Researcher: The surface this nanobody covers is a patch of helices and adjoining loops on a multiprotein-bridging factor 1 family protein from Streptomyces.

Target: MTEEQARGLGEYIKRLRESKGRGVRELARWSGLDAEVILRLESGHARHPRLDTLSSLASALEITLVDMLAESGQTTACGVPCIAAHLRQCYGHLPESVIREVEERVHRAASENDGVQQDLPPQQT

Starting nanobody: EVQLVESGGGLVQAGESLRLSCAASGSDSDFQYMGWYRQPPGKQREGVAAIFLGGTIAYAESVKGRFAISKANAKNTVYLQMNSLRPEDTAVYYCKVISLVAMYWGQGTQVTVSS

Predicted structure:
Amino acid sequence: MTEEQARGLGEYIKRLRESKGRGVRELARWSGLDAEVILRLESGHARHPRLDTLSSLASALEITLVDMLAESGQTTACGVPCIAAHLRQCYGHLPESVIREVEERVHRAASENDGVQQDLPPQQT
Amino acid sequence: EVQLVESGGGLVQAGESLRLSCAASGSDSDFQYMGWYRQPPGKQREGVAAIFLGGTIAYAESVKGRFAISKANAKNTVYLQMNSLRPEDTAVYYCKVISLVAMYWGQGTQVTVSS
């Protein structure tokens, strides 16, 4: 993923975590990740995060991976082909049908832009 | 499309055990999350136990050491073994499964622990 994408994802993750009143240590405990992994993601320094890492974070934050990527602006900066390339690079063993389902879901979410999270944290402007 | 089938709830006395199960059907895809929530009478729903995509397990503090979550890999089935049950464990227990694109909830199963 690009530097801009990594920064946008990190900013969104931090904002969502804070809106739920969680510290980094608490999120680490509920996601099963090291706090340092979460900090690297939030700072935008993880340019190739593992799918299971992102999925664990999304689950702990009570959203789907697709909705996390859509709400963080990943679909507007990169689009569906870029997300698919990331999945294939990091998870080459995934069935093509799973990758295609993610592509379709992300494309739908980007077009609608009013996805699963009706109570998303306030945006900083 | 994923469908969840829950079973194993019931009425037991304090100190006894129950095992809940939740079978996810309709997809062979790995799930990013399989776990259990509960809603005690008159209270908000709370997380109980979870297994994440990488195999990491998390428990609520109130159930550590008494509850055990496990997964049957070939069947997309998650289990919650509940030992040393207490009256405060009385709740409707919900299975929750998250794929990459959608969240699914079970219908809920009542667990009642009498003293």

Modeller: None of these binders has been made or assayed, so structures and outcomes alike are predictions. Numbering is sequential, with no antibody scheme. Every substitution is in the nanobody, and the parent is the best design so far.

Researcher: In CDR3, Leu100 rests against target Leu65 and Val102 and pairs its backbone with Val66. What does p.Leu100Gly do?

Modeller: It gives a poorer predicted binder, with no reliable pose. Glycine probably sacrifices both nonpolar packing and backbone rigidity.

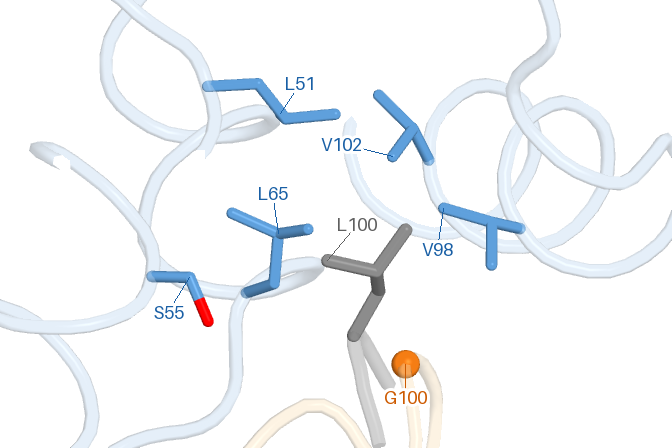
p.Leu100Gly near target Leu65 and Val102, with old side chains gray, new ones orange and target residues blue. Dashes in these pictures mark polar contacts in a single prediction; the text follows the consensus of the predictions, so the two can differ.

Researcher: What about p.Tyr33Glu, p.Leu53Ser and p.Leu100Ile together? Tyr33 in CDR1 contacts target Ser59, and Leu53 in CDR2 grazes Ser55.

Modeller: Predicted binding is essentially unchanged, and the parent stays. Glu33 still meets Ser59, Ser53 remains peripheral, and Ile100 keeps the backbone pairing while contacting target Leu65 and Val98, apparently an adequate replacement.

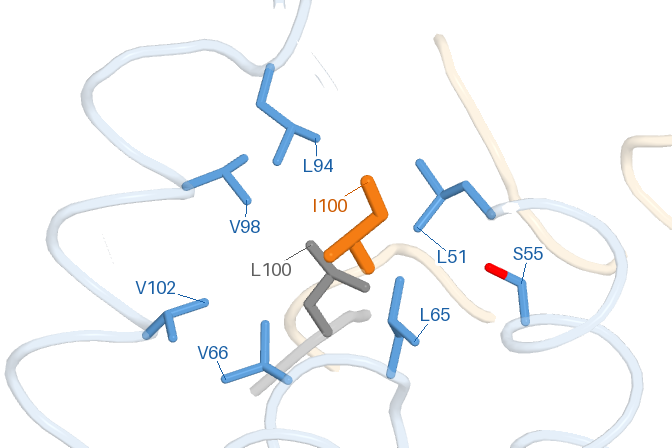
p.Leu100Ile near target Leu65, Val66 and Val98.

Researcher: Ile98 in CDR3 lies against target Ser59 and Thr64. How does p.Ile98Lys fare?

Modeller: It is predicted to be damaging, and no dependable pose emerges. A flexible, charged chain may fit badly where a branched hydrocarbon sat.

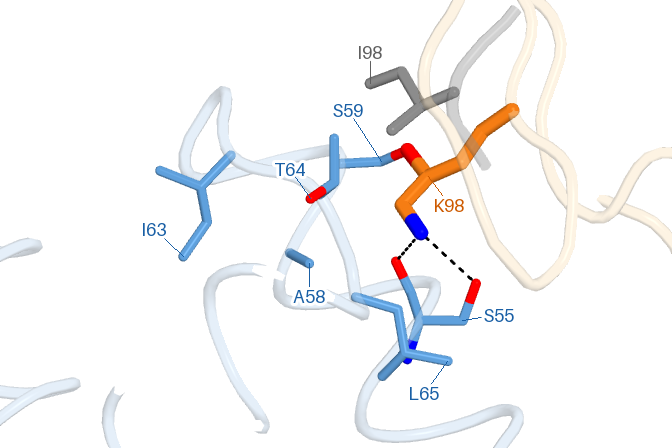
p.Ile98Lys near target Ser59 and Thr64.

Researcher: Consider p.Gln32Asn, p.Leu53His and p.Thr56Ser. Gln32 hydrogen-bonds to target Ser59 and the backbone of Ser55 and Leu65, Leu53 grazes Ser55, and Thr56 contacts Gly32.

Modeller: This variant is expected to be a much stronger binder and becomes the parent. The pose shifts: Asn32 and His53 make backbone hydrogen bonds with target Ser59, and the binder's Ser56 bonds to the target backbone at Arg29 and Trp30. Binder Lys96 gains a salt bridge to Glu62. This polar network may explain the gain, but no single substitution can be credited.

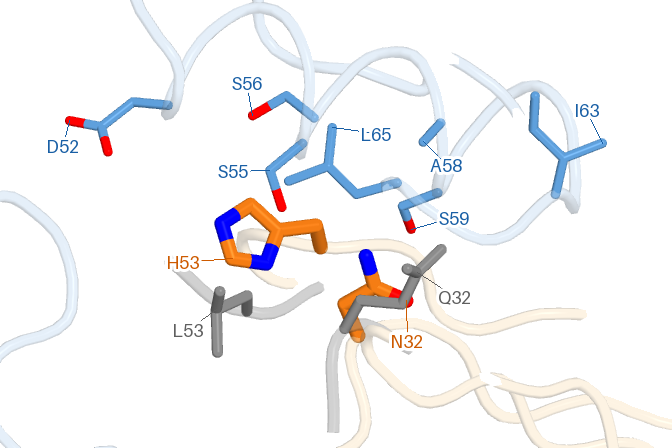
p.Gln32Asn and p.Leu53His near target Ser55, Ser56 and Ser59.

Researcher: From there, what of p.Ser56Ile with p.Met103Lys? Ser56 has those backbone bonds, while Met103 in CDR3 only brushes the target loop from Glu62 to Thr64.

Modeller: Predicted binding is improved, and both carry forward. Ile56 trades the hydrogen bonds for packing against target Trp30 and Ser31, and Lys103 bonds to the Glu62 backbone. Covering the aromatic ring or anchoring the loop could each help.

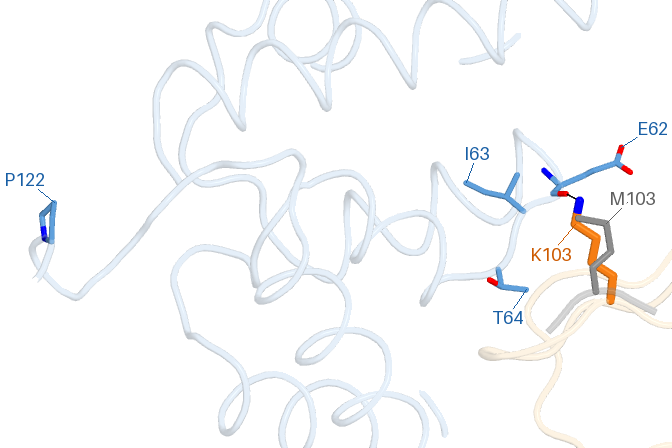
p.Met103Lys near target Glu62, Ile63 and Thr64.

Researcher: And p.Ser99Asp with p.Leu100Phe? Ser99 skims target Thr64. Leu100 now contacts Leu65, Tyr91 and Leu94, pairing its backbone with Leu65 and Val66.

Modeller: The pair is predicted to be tolerated, without displacing the parent. Asp99 stays marginal, and Phe100 contacts target Leu65 and Val98. The backbone pairing survives, which may matter more than side-chain shape.

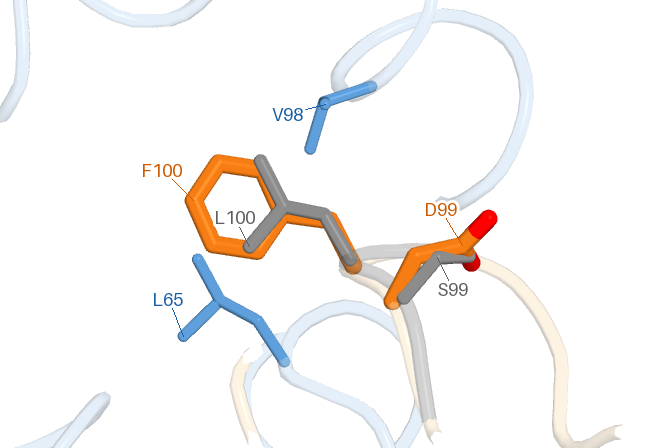
p.Leu100Phe and p.Ser99Asp near target Leu65 and Val98, with the old binder overlaid on the new pose.

Researcher: Suppose p.Leu100Phe comes with p.Tyr33Arg and p.Phe52Ile. Tyr33 now hydrogen-bonds to target Glu62, and Phe52 in CDR2 sits against Trp30 and Ala60.

Modeller: That variant is predicted to bind far worse. Arg33 still touches Glu62 but bonds to the Ser59 backbone instead, and Ile52 keeps Trp30 but leaves Ala60. Since Phe100 is tolerated in the previous variant, suspicion falls on losing the aromatic rings at 33 and 52.

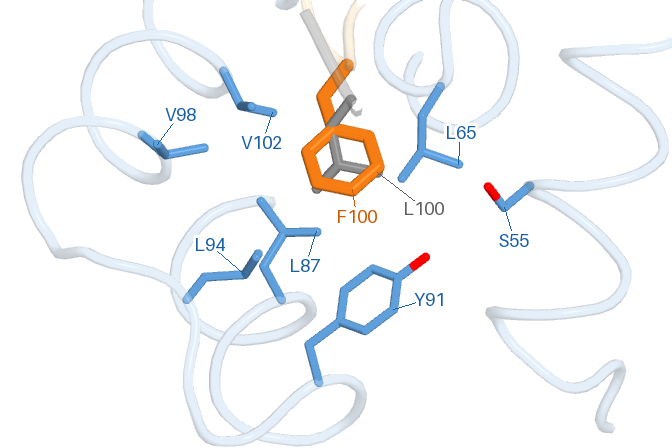
p.Leu100Phe near target Leu65, Tyr91 and Leu94.

Researcher: Val101 in CDR3 contacts target Val66, Glu101 and Val102, with a backbone hydrogen bond to Arg105. What happens with p.Val101Gly?

Modeller: Predicted binding is about the same, so valine stays. The pose shifts and only the Arg105 bond remains at this position, suggesting that the side chain is dispensable.

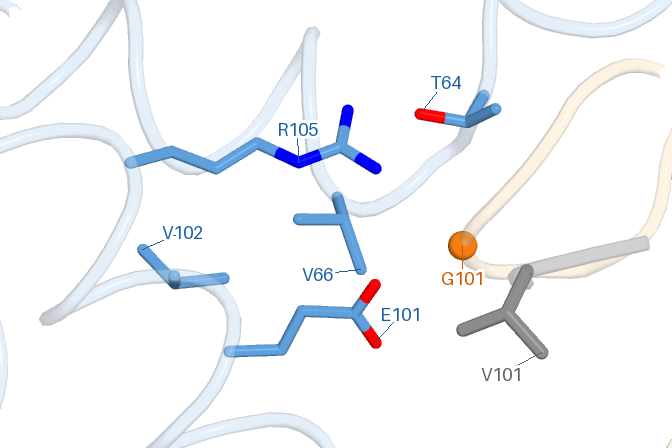
p.Val101Gly near target Val66, Glu101 and Arg105.

Researcher: How about p.Asp28Leu, p.Asn32Thr and p.Ser99Gln? Asp28 in CDR1 contacts target Val98, Asn32 bonds to Ser59, and Ser99 skims Thr64.

Modeller: They make a much poorer predicted binder. Leu28 has no stable contact, Thr32 keeps the Ser59 bond and meets target Tyr91, and Gln99 stays marginal. Binder Val101 also leaves Val66. These modest differences do not clearly explain so large a drop.

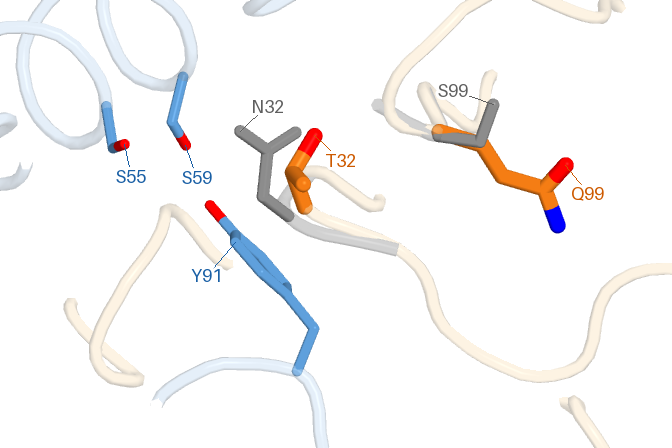
p.Asn32Thr and p.Ser99Gln with target Ser55, Ser59 and Tyr91.

Researcher: Take p.Ile56Tyr, p.Leu100Tyr and p.Val101His. Ile56 covers target Trp30, Leu100 lies along Leu65, and Val101 contacts Val66, Glu101 and Val102.

Modeller: Predicted binding is reduced. Tyr56 leaves Trp30 for Gly32, Tyr100 keeps its backbone pairing, and His101 retains only Glu101. Uncovering Trp30 is one plausible cost.

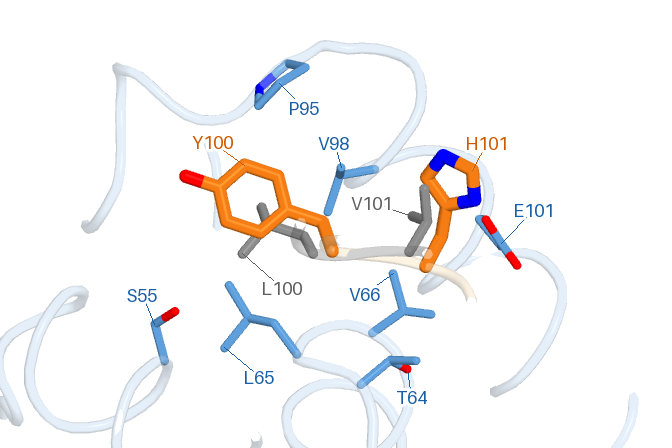
p.Leu100Tyr and p.Val101His near target Leu65, Pro95, Val98 and Glu101.

Researcher: Binder Ala58 touches target Trp30, and Lys103 bonds to the Glu62 backbone. What follows from p.Ala58Pro with p.Lys103Ala?

Modeller: A much weaker binder is expected. The pose shifts, Pro58 hardly reaches Trp30, and Ala103 merely brushes Thr64. The binder's Lys96 salt bridge and Val101 backbone bond also disappear, so several anchors seem to loosen together.

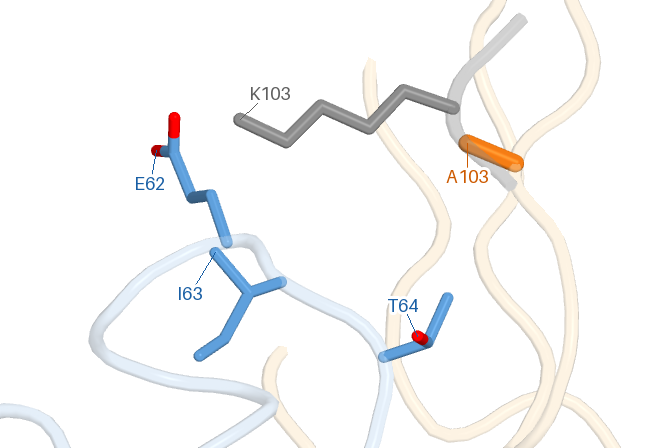
p.Lys103Ala near target Glu62, Ile63 and Thr64.

Researcher: What about p.Leu100Thr alone, replacing the leucine against target Leu65, Tyr91 and Leu94?

Modeller: It is predicted to be advantageous and joins the parent. Thr100 keeps both backbone partners and contacts target Leu65 and Val98. Its compact, beta-branched side chain may favor an extended backbone while supplying packing that glycine lacks, though the contacts alone do not explain the gain.

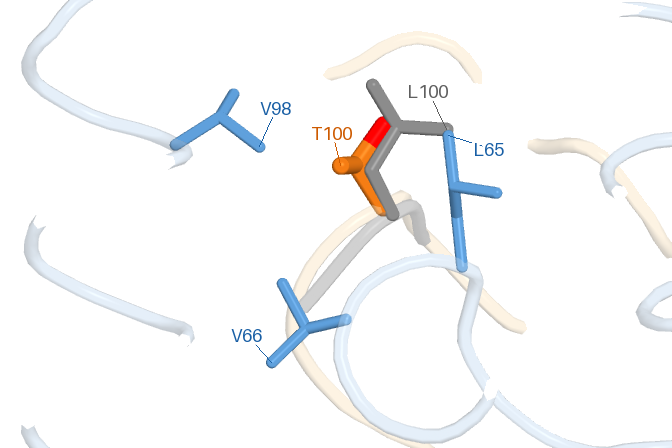
p.Leu100Thr near target Leu65, Val66 and Val98, with the old binder overlaid on the new pose.

Researcher: And p.Tyr33Thr, p.Phe52Met and p.Lys103Arg? Tyr33 and Lys103 both bond to target Glu62, while Phe52 contacts Trp30 and Ala60.

Modeller: Predicted binding is sharply reduced. Thr33 bonds to Ser59 instead, Met52 loses Ala60, and Arg103 only grazes the target. Losing two bonds to Glu62 probably contributes, and keeping the positive charge does not preserve lysine's contact.

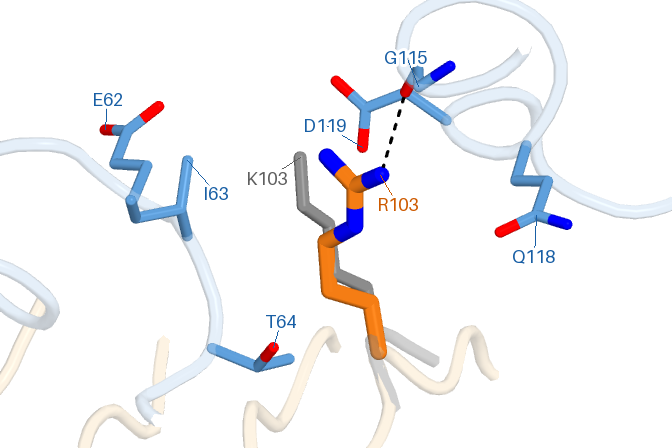
p.Lys103Arg near target Glu62, Thr64 and Asp119.

Researcher: Consider p.Phe52Tyr, p.Val101Ile and p.Lys103Pro. Besides those Phe52 and Lys103 contacts, Val101 now rests on target Val66 and Glu101.

Modeller: The variant is a poorer predicted binder. In a shifted pose, Tyr52 adds target Ser59 and Ile101 keeps valine's partners. Pro103 cannot donate a hydrogen bond to Glu62, a possible cause, although tyrosine's extra hydroxyl could also matter.

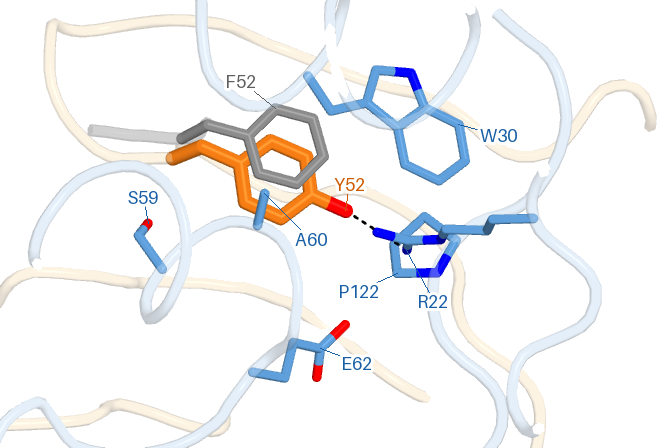
p.Phe52Tyr near target Trp30, Ser59 and Ala60.

Researcher: What of p.Tyr33Lys, p.His53Thr and p.Ile56Gln? Tyr33 bonds to target Glu62, Ile56 covers Trp30, and His53 now bonds to Asp52 and Ser59 while lying against Ser55 and Ser56.

Modeller: Together they are predicted to be very damaging. Lys33 forms a salt bridge with Glu62, but Thr53 has no lasting contact and Gln56 leaves Trp30 for Gly32. Binder Asn32 also loses its bonds to Ser55 and Ser59. One new charge pair evidently cannot offset those losses.

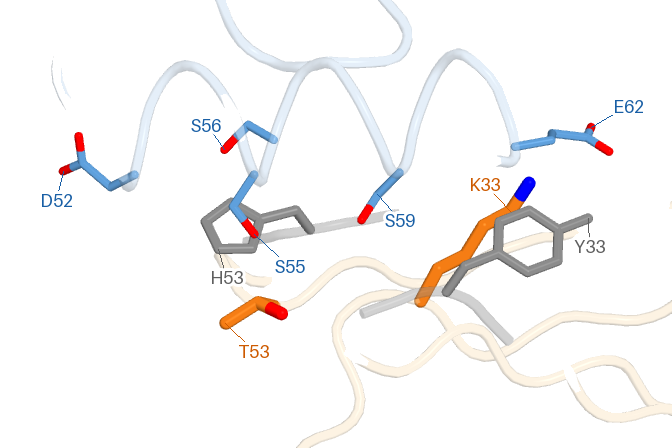
p.Tyr33Lys and p.His53Thr near target Asp52, Ser59 and Glu62.

Researcher: How does p.Phe52Trp with p.Thr100Leu fare? Phe52 sits against target Trp30 and Ala60, and Thr100 against Leu65 and Val98.

Modeller: It is predicted to bind much worse, with no trustworthy pose. An earlier parent differs from this variant only at position 52 and does hold a pose, which implicates tryptophan, probably through its bulk.

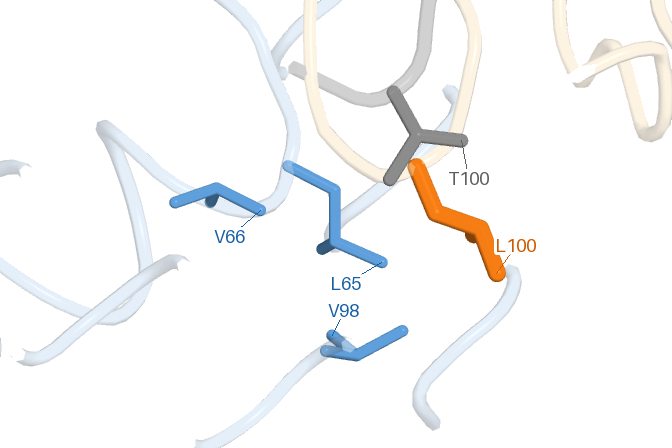
p.Thr100Leu near target Leu65, Val66 and Val98.

Researcher: And p.Asn32Thr with p.Phe52Tyr? Asn32 bonds to target Ser59 and the Ser55 backbone, and Phe52 contacts Trp30 and Ala60.

Modeller: This is expected to be a weaker binder. Thr32 keeps only the Ser59 bond, and Tyr52 again adds Ser59 contact. Threonine may be too short to reach Ser55, but both substitutions appear only in combinations, so blame is uncertain.

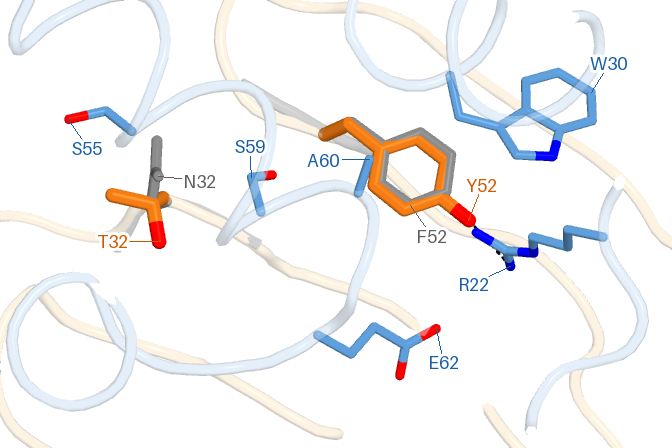
p.Phe52Tyr and p.Asn32Thr near target Trp30, Ser55, Ser59 and Ala60.

Researcher: Which design comes out best overall?

Modeller: The one carrying p.Gln32Asn, p.Leu53His, p.Thr56Ile, p.Leu100Thr and p.Met103Lys. It is a far better predicted binder than the starting nanobody, with a confidently modelled interface.

Final nanobody: EVQLVESGGGLVQAGESLRLSCAASGSDSDFNYMGWYRQPPGKQREGVAAIFHGGIIAYAESVKGRFAISKANAKNTVYLQMNSLRPEDTAVYYCKVISTVAKYWGQGTQVTVSS

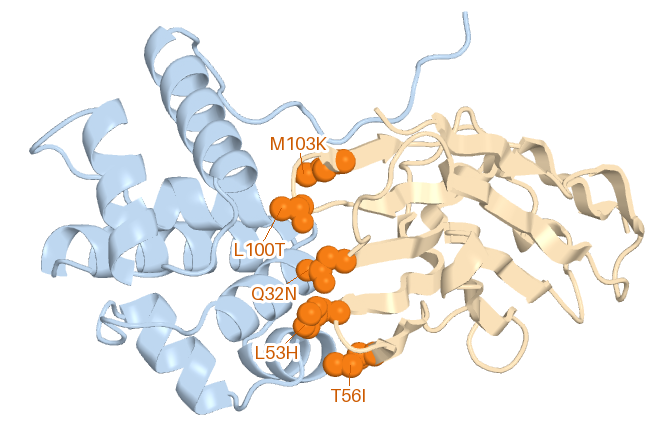
The whole final complex, target pale blue and binder pale orange, with side chains that differ from the start as orange spheres.

Researcher: So what does this target want from a binder?

Modeller: The predictions favor nonpolar cover for target Trp30, supplied by binder Phe52, Ile56 and Ala58. Along the target helix from Asp52 to Ser59, they favor hydrogen-bonding residues, Asn32 and His53. Target Glu62 is a hub, engaged by binder Tyr33, Lys96 and Lys103 and by framework Tyr37. In CDR3, they favor uncharged Ile98 against target Thr64 and compact Thr100, whose backbone pairs with Leu65 and Val66. The side chain at binder position 101 seems to matter little.

They argue against glycine at 100, lysine at 98 and tryptophan at 52. More tentatively, because the evidence comes from combined substitutions, they disfavor other replacements of Phe52 and changes that uncover Trp30 or give up hydrogen bonds to Glu62 and the Ser55 helix.